# Antibody Fv variants against a bacterial YCII-related domain-containing protein

The target is a bacterial YCII-related domain-containing protein: MTTLFAIHALDRDGALPVRLAHYDAHKAFLSDTSAHGVRIVMSGPLMSDDGEAMIGSLFLVEAPDRSHVEAFNRADPFHAAGIWRAVTITRFLRRQG

The starting Fv, numbered sequentially along each chain, is: VH: EVQLVQSGAEVKKPGASVKVSCKASGYTFTYNSIHWVRQAPGQGLEWIGGINLFNVRPFYRRKFQGRVTMTADTSTSTVYMELSSLRSEDTAVYYCARSPAYFSHLRYWGQGTLVTVSS VL: DVQVTQSPSSLSASVGDRVTITCRSSESINPGGWPYLVSWYLHKPGKAPQLLIYEDSVRASGVPDRFSGSGSGTDFTLTISSLQPEDFATYYCQQSDDYTSTFGQGTKVEIK

Predicted starting complex, target first:
């Protein structure tokens, strides 16, 4: 697996209570990604500027192609819960880090 | 602005229980966790446990499991910590502190409540 | 349970000195496979603790630039680049995840 993708997912307005309700399921999903052929390089919540609220999700993943990344994103409990208003999946070339 | 106001000092006998309150004011009570931290005389800070307010689910340090109960009353924005079977080594200042839910960095602190356990 | 040890237990320094406090823990990853995070606090007698650093290295709002946090794994450091008279206090590290937290034993910083 040598191809990297960025997943940038922004929460819809009012999503925070729903995100909190599904957070444990989301963490459990991220703990084992082998079923999707994806390796998480890094992931975490996007935060408001004051650091007090989660407002989205960011992933950097390694996968064979975009379709594996799309399937991984669709399988996330946050997807089924309707938390994200906008998800962008973009190929990423690592220059540093 | 977030404020945490705790109930006043308590004097208790060994074997008794104490219930300390922590009233929150500010933006959104239920998107947060309240943690309890104590400091005995001459000692460092000791984390006791906390409670997630969005589902009112407590979590306790193993040392206190079975002796501590944390509850919340969302209608009054108040969290309670009850510690039972008190011993002299439970004498301490008890702080409540607030973090966003699923975080544990404690940005906002109550003023502290002195609990004295003496014969 | 995670064991968290600060060093030194106390130190004396002059205004303007660079001060370094370390925090070492027995575990860097919780049982669920997620990393613990480190926060640093300042505590003066008669006052509530004050958050300085969270998420290993993020300075809390209103905290002066002379405070910085660094480290990874089990070894973390709080640095005060130029000690000021108001910085004498006891400093605590806190290692935590979603449901657990452990404070170090504290480091007392005294001004010469």
């Amino acid at each position: 697996m040598t191809t990297l993708f960025a997943i940038h997912a922004l929460d819809r307005d009012g999503a925070l209570p729903v995100r909190l309700a599904h957070y444990d399921a989301h963490k459990a999903f991220l703990s084992d990604t082998s079923a999707h052929g994806v390796r998480i390089v890094m992931s975490g919540p996007l935060m408001s500027d004051d650091g007090e609220a989660m407002i989205g999700s960011l992933f950097l993943v390694e996968a064979p192609d975009r379709s594996h990344v799309e399937a991984f994103n669709r399988a996330d409990p946050f997807h089924a819960a309707g938390i994200w208003r906008a998800v962008t999946i973009t190929r990423f070339l690592r220059r540093q880090g | 602005e977030v404020q945490l106001v705790q109930s006043g000092a308590e004097v208790k006998k060994p074997g008794a229980s104490v219930k300390v309150s922590c009233k929150a004011s500010g933006y959104t009570f239920t998107y947060n966790s309240i943690h309890w931290v104590r400091q005995a005389p001459g000692q460092g800070l000791e984390w006791i446990g906390g409670i997630n307010l969005f589902n009112v689910r407590p979590f306790y340090r193993r040392k206190f499991q079975g002796r501590v109960t944390m509850t919340a009353d969302t209608s009054t924005s108040t969290v309670y910590m009850e510690l039972s079977s008190l011993r002299s080594e439970d004498t301490a200042v008890y702080y409540c502190a607030r973090s966003p839910a699923y975080f544990s960095h404690l940005r906002y602190w109550g003023q502290g409540t002195l609990v004295t356990v003496s014969s | 349970d995670v064991q968290v040890t600060q060093s030194p237990s106390s130190l004396s320094a002059s205004v303007g000195d660079r001060v370094t406090i370390t925090c070492r823990s027995s575990e860097s990853i919780n049982p669920g496979g997620w990393p613990y995070l480190v926060s640093w606090y300042l505590h003066k007698p008669g006052k509530a603790p004050q958050l300085l650093i969270y998420e290993d290295s993020v300075r809390a709002s209103g905290v002066p630039d002379r405070f910085s946090g660094s480290g990874s794994g089990t070894d973390f450091t709080l640095t005060i680049s130029s000690l000021q008279p108001e910085d004498f206090a006891t400093y605590y590290c806190q290692q935590s995840d979603d449901y657990t937290s452990t404070f170090g034993q504290g480091t007392k910083v005294e001004i010469k």

All structures and binding outcomes here are computer predictions, not measurements.

Round 1. Light Asp98Arg makes predicted binding much weaker, and the starting Fv remains the working design. The aspartate, in CDR-L3, forms a salt bridge with target Lys27. Arginine would bring like charges together, a plausible cause, although the mutant cannot be placed reliably on the target.

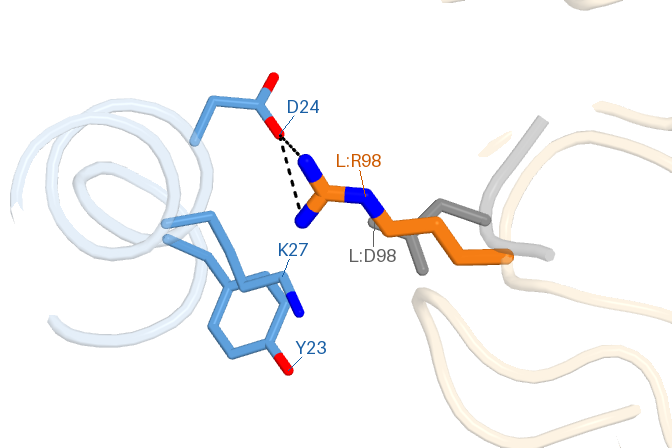
Light Asp98Arg, with the old side chain gray, the new one orange, and target Tyr23, Asp24 and Lys27 blue. Dashes in these pictures mark polar contacts in a single prediction; the description keeps to bonds found in a majority of the models.

Round 2. With heavy Phe54Val/light Gly32Ile, predicted affinity increases, and both mutations are kept. In CDR-H2, valine rests against target Leu20 as phenylalanine did. In CDR-L1, glycine only grazed target Ser31, whereas isoleucine lies against target Lys27. Heavy Tyr102 and light Tyr54 gain hydrogen bonds to the target backbone, while some packing elsewhere is lost or rearranged. Neither mutation can be credited alone.

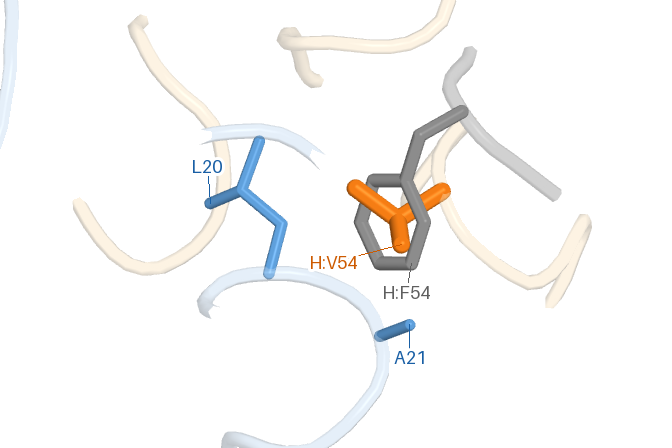
Heavy Phe54Val with target Leu20 and Ala21.

Round 3. Heavy Arg57Ser leaves predicted binding about the same and is not adopted. The CDR-H2 arginine forms a salt bridge with target Asp24, while serine makes no lasting contact, so that bridge appears dispensable.

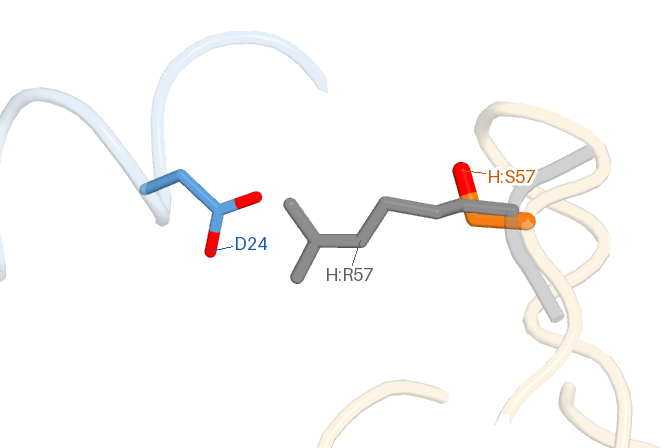
Heavy Arg57Ser with target Asp24.

Round 4. Predicted affinity decreases sharply with heavy Tyr102Ala/Arg107His, and this CDR-H3 pair is dropped. The tyrosine lies against target Leu20 and Tyr23 and hydrogen-bonds to the Leu20 backbone; alanine only brushes target Leu20 and Met54. Histidine keeps neither the arginine's salt bridge to target Glu52 nor its bond to the target Asp50 backbone. The binder also shifts position, and either mutation could be responsible.

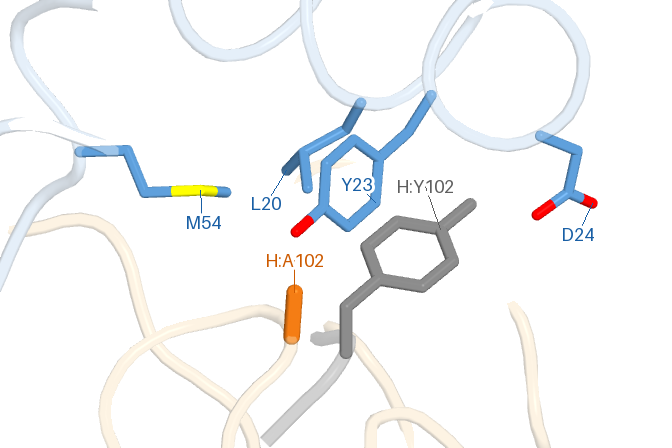
Heavy Tyr102Ala with target Leu20, Tyr23, Asp24 and Met54.

Round 5. Heavy Pro100Asn gives weaker predicted binding and is set aside. The CDR-H3 proline lightly touches target Gly51 and Glu52, and asparagine adds a hydrogen bond to the Glu52 backbone. However, among other changes, heavy Tyr102 and Arg107 lose their bonds to the target backbone. Proline's rigidity may hold the loop in a shape that serves these neighbours.

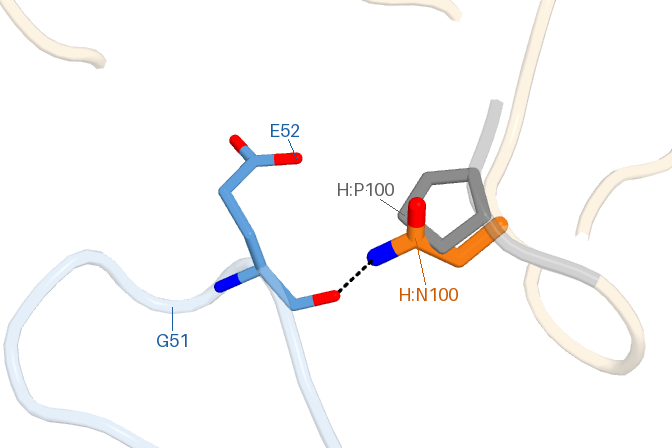
Heavy Pro100Asn with target Gly51 and Glu52.

Round 6. Heavy Asn32Phe strengthens predicted binding and joins the working design. The CDR-H1 asparagine has no stable target contact, and phenylalanine only just reaches target Glu52. Heavy Arg107 now also packs against that glutamate, so the ring may act indirectly by supporting an existing charge pair.

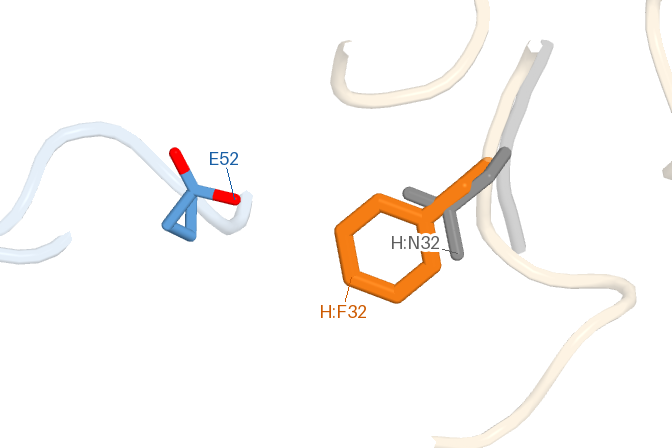
Heavy Asn32Phe with target Glu52.

Round 7. With light Ser96Gly, predicted affinity is essentially unchanged, and the working design keeps serine. Neither residue at this CDR-L3 position engages the target consistently.

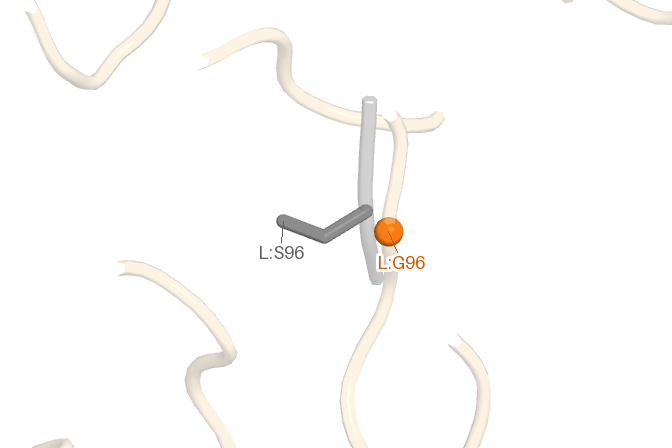
Light Ser96Gly, with no target residue near enough to draw.

Round 8. Heavy Arg57Lys/Arg98His/Tyr102Met makes predicted binding far weaker and is discarded. Beforehand, heavy Arg57 pairs with target Asp24, heavy Arg98 in CDR-H3 pairs with target Glu52, and heavy Tyr102 sits against target Leu20 and Tyr23. Histidine is mostly uncharged, and methionine lacks tyrosine's ring and hydroxyl. Either could matter, but the mutant yields no dependable complex and the three effects cannot be separated.

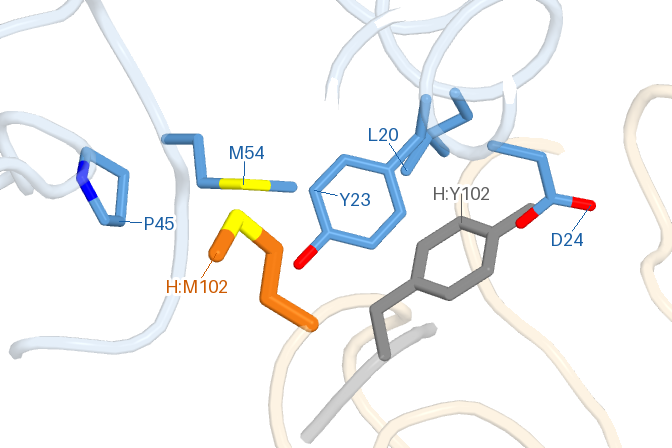
Heavy Tyr102Met with target Leu20, Tyr23, Asp24, Pro45 and Met54.

Round 9. Predicted affinity decreases with heavy Pro58Ala, so proline stays. Neither residue at this CDR-H2 position holds a target contact, which leaves the result unexplained. An effect on loop shape is possible.

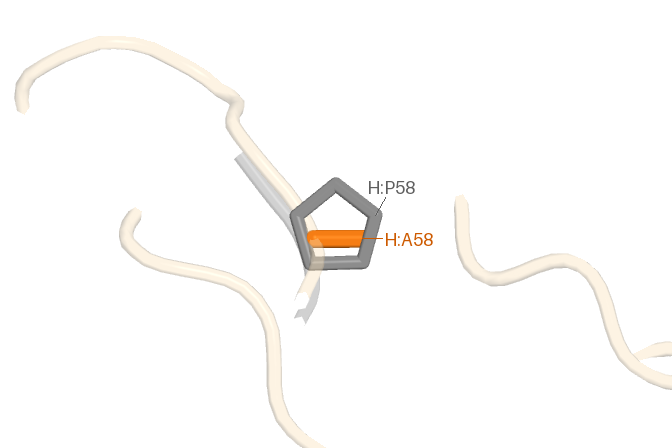
Heavy Pro58Ala, with no target residue near enough to draw.

Round 10. For heavy Phe103Tyr/light Tyr54Ser, predicted binding is much weaker, and neither mutation is kept. The CDR-H3 phenylalanine lies against target Met47 and Met54, while the more polar tyrosine trades Met47 for target Pro45. In the light framework, serine gives up Tyr54's hydrogen bonds to the backbone of target Asp50 and Gly51, along with its packing against Gly51. Both changes may contribute.

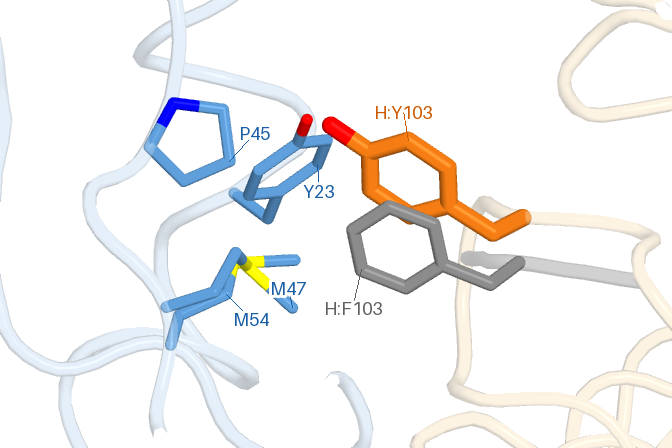
Heavy Phe103Tyr with target Tyr23, Pro45, Met47 and Met54.

Round 11. Heavy Arg107Lys/light Asp98Lys brings a large decrease in predicted affinity and is rejected. Although still positive, heavy Lys107 only skims target Asp50 and Glu52, where arginine made a backbone hydrogen bond and a salt bridge. Light Lys98 loses the bridge to target Lys27, echoing the charge reversal of round 1. Hydrogen bonds from heavy Tyr102 and light Tyr99 also disappear.

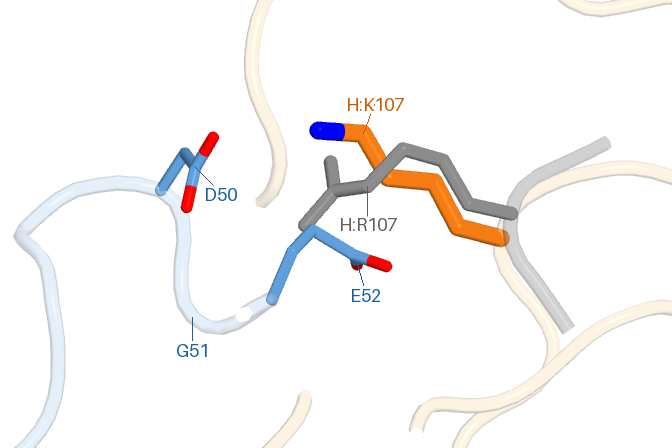
Heavy Arg107Lys with target Asp50, Gly51 and Glu52.

Round 12. Heavy Asn55Gln/light Asp98Ile weakens predicted binding, leaving the working design as it was. In CDR-H2, asparagine grazes target Asp24, and glutamine adds only faint contacts with target Leu20 and Ala21. Isoleucine rests against target Lys27 but cannot replace the aspartate's salt bridge. Together with rounds 1 and 11, this suggests a preference for negative charge at light position 98.

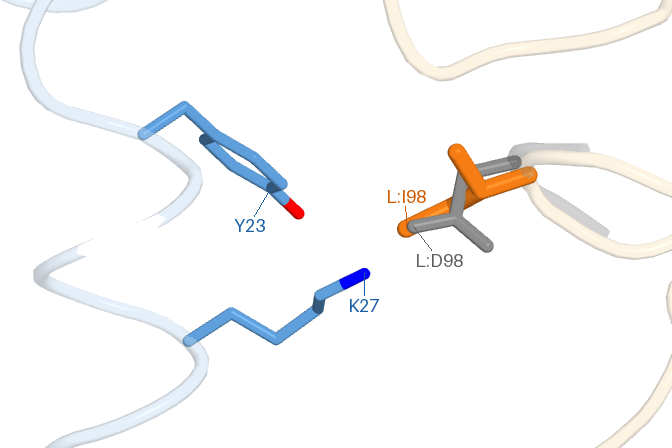
Light Asp98Ile with target Tyr23 and Lys27.

Round 13. With heavy Arg107Gly, predicted affinity decreases, and arginine is retained. Glycine loses the salt bridge and packing with target Glu52 and the hydrogen bond to the target Asp50 backbone. This single mutation isolates the arginine's contribution. Since histidine and lysine also fail to keep these contacts, its reach and guanidinium group probably matter as well as its charge.

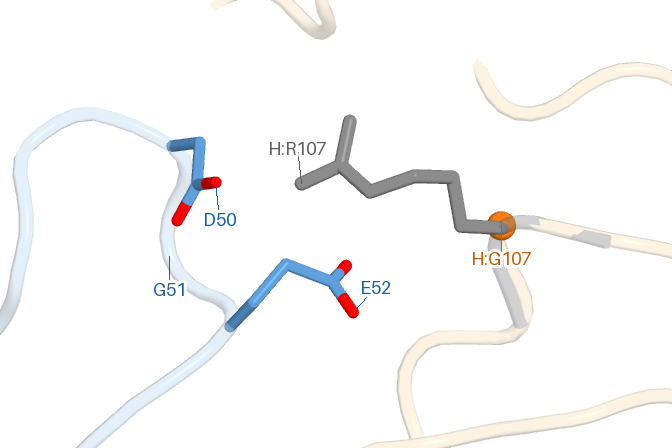
Heavy Arg107Gly with target Asp50, Gly51 and Glu52.

Round 14. Predicted binding is weaker with light Tyr36Ile, which is not carried forward. Neither side chain maintains a target contact, so the contacts offer no explanation. The ring might support CDR-L1 from within the antibody.

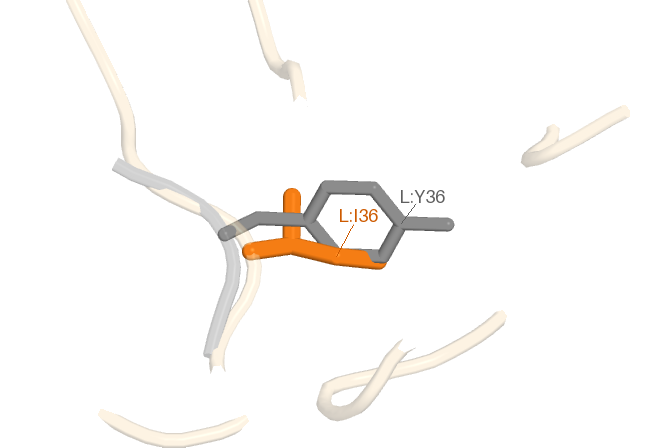
Light Tyr36Ile, with no target residue near enough to draw.

Round 15. Heavy Val54Phe/light Ile32Asp/light Ser96Gly increases predicted affinity, and all three mutations are kept. The restored phenylalanine covers target Leu20 and Ala21, where valine met only Leu20. Light Ile32 by now scarcely reaches target Lys27, whereas aspartate packs against it and forms a salt bridge. Light position 96 still has no stable contact, and its mutation alone was neutral in round 7. Elsewhere, heavy His105 gains a hydrogen bond to target Glu52. The new charge pair is a plausible contributor but is not tested separately.

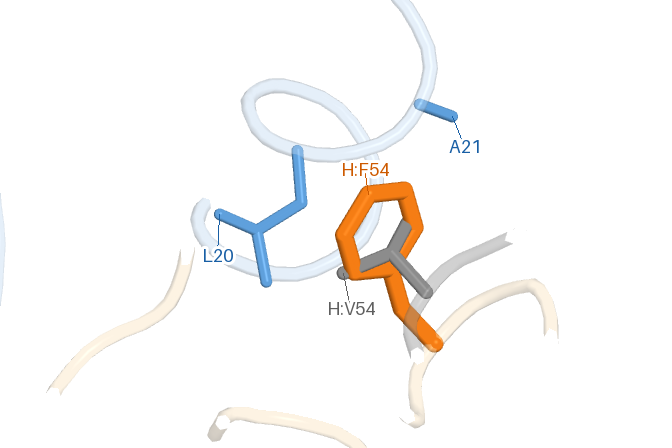
Heavy Val54Phe with target Leu20 and Ala21.

The round 15 design ranks best overall, with a confidently modelled interface and far stronger predicted binding than the start. Its net mutations are heavy Asn32Phe/light Gly32Asp/light Ser96Gly, giving: VH: EVQLVQSGAEVKKPGASVKVSCKASGYTFTYFSIHWVRQAPGQGLEWIGGINLFNVRPFYRRKFQGRVTMTADTSTSTVYMELSSLRSEDTAVYYCARSPAYFSHLRYWGQGTLVTVSS VL: DVQVTQSPSSLSASVGDRVTITCRSSESINPDGWPYLVSWYLHKPGKAPQLLIYEDSVRASGVPDRFSGSGSGTDFTLTISSLQPEDFATYYCQQGDDYTSTFGQGTKVEIK

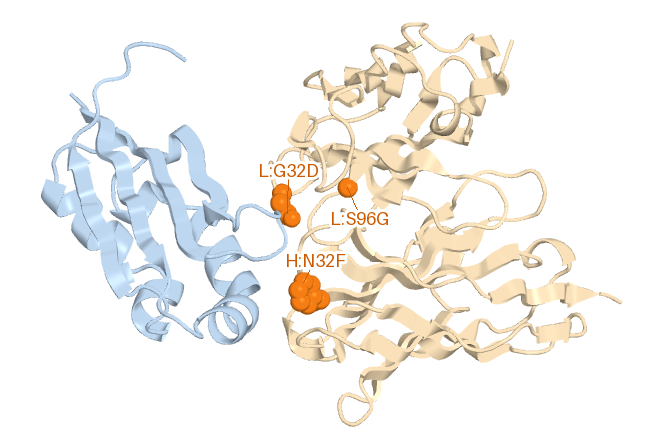
The final complex, with the target pale blue, the binder pale orange and the side chains that differ from the start as orange spheres.

Against this target, the predictions favor complementary charges at two sites. The target loop carrying Asp50, Gly51 and Glu52 suits arginine at heavy 107, accompanied by heavy Arg98 and by hydrogen bonds from heavy His105 and light Tyr54. Target Lys27, on a helix, suits aspartate at light 98 and possibly a second at light 32.

Aromatic side chains supply most of the modelled packing. Heavy Tyr102 meets target Leu20 and Tyr23, heavy Phe103 meets target Met47 and Met54, and light Trp34 meets target Tyr23 and Lys27, although none is tested alone. Phenylalanine is favored over asparagine at heavy 32, while heavy 54 accommodates either valine or phenylalanine against target Leu20.

The predictions disfavor positive charge at light 98, replacement of heavy Arg107, and combinations that alter heavy Tyr102 or Phe103. They also favor keeping heavy Pro58, heavy Pro100 and light Tyr36, whose mutation lowers predicted affinity even though they make little or no direct contact with the target.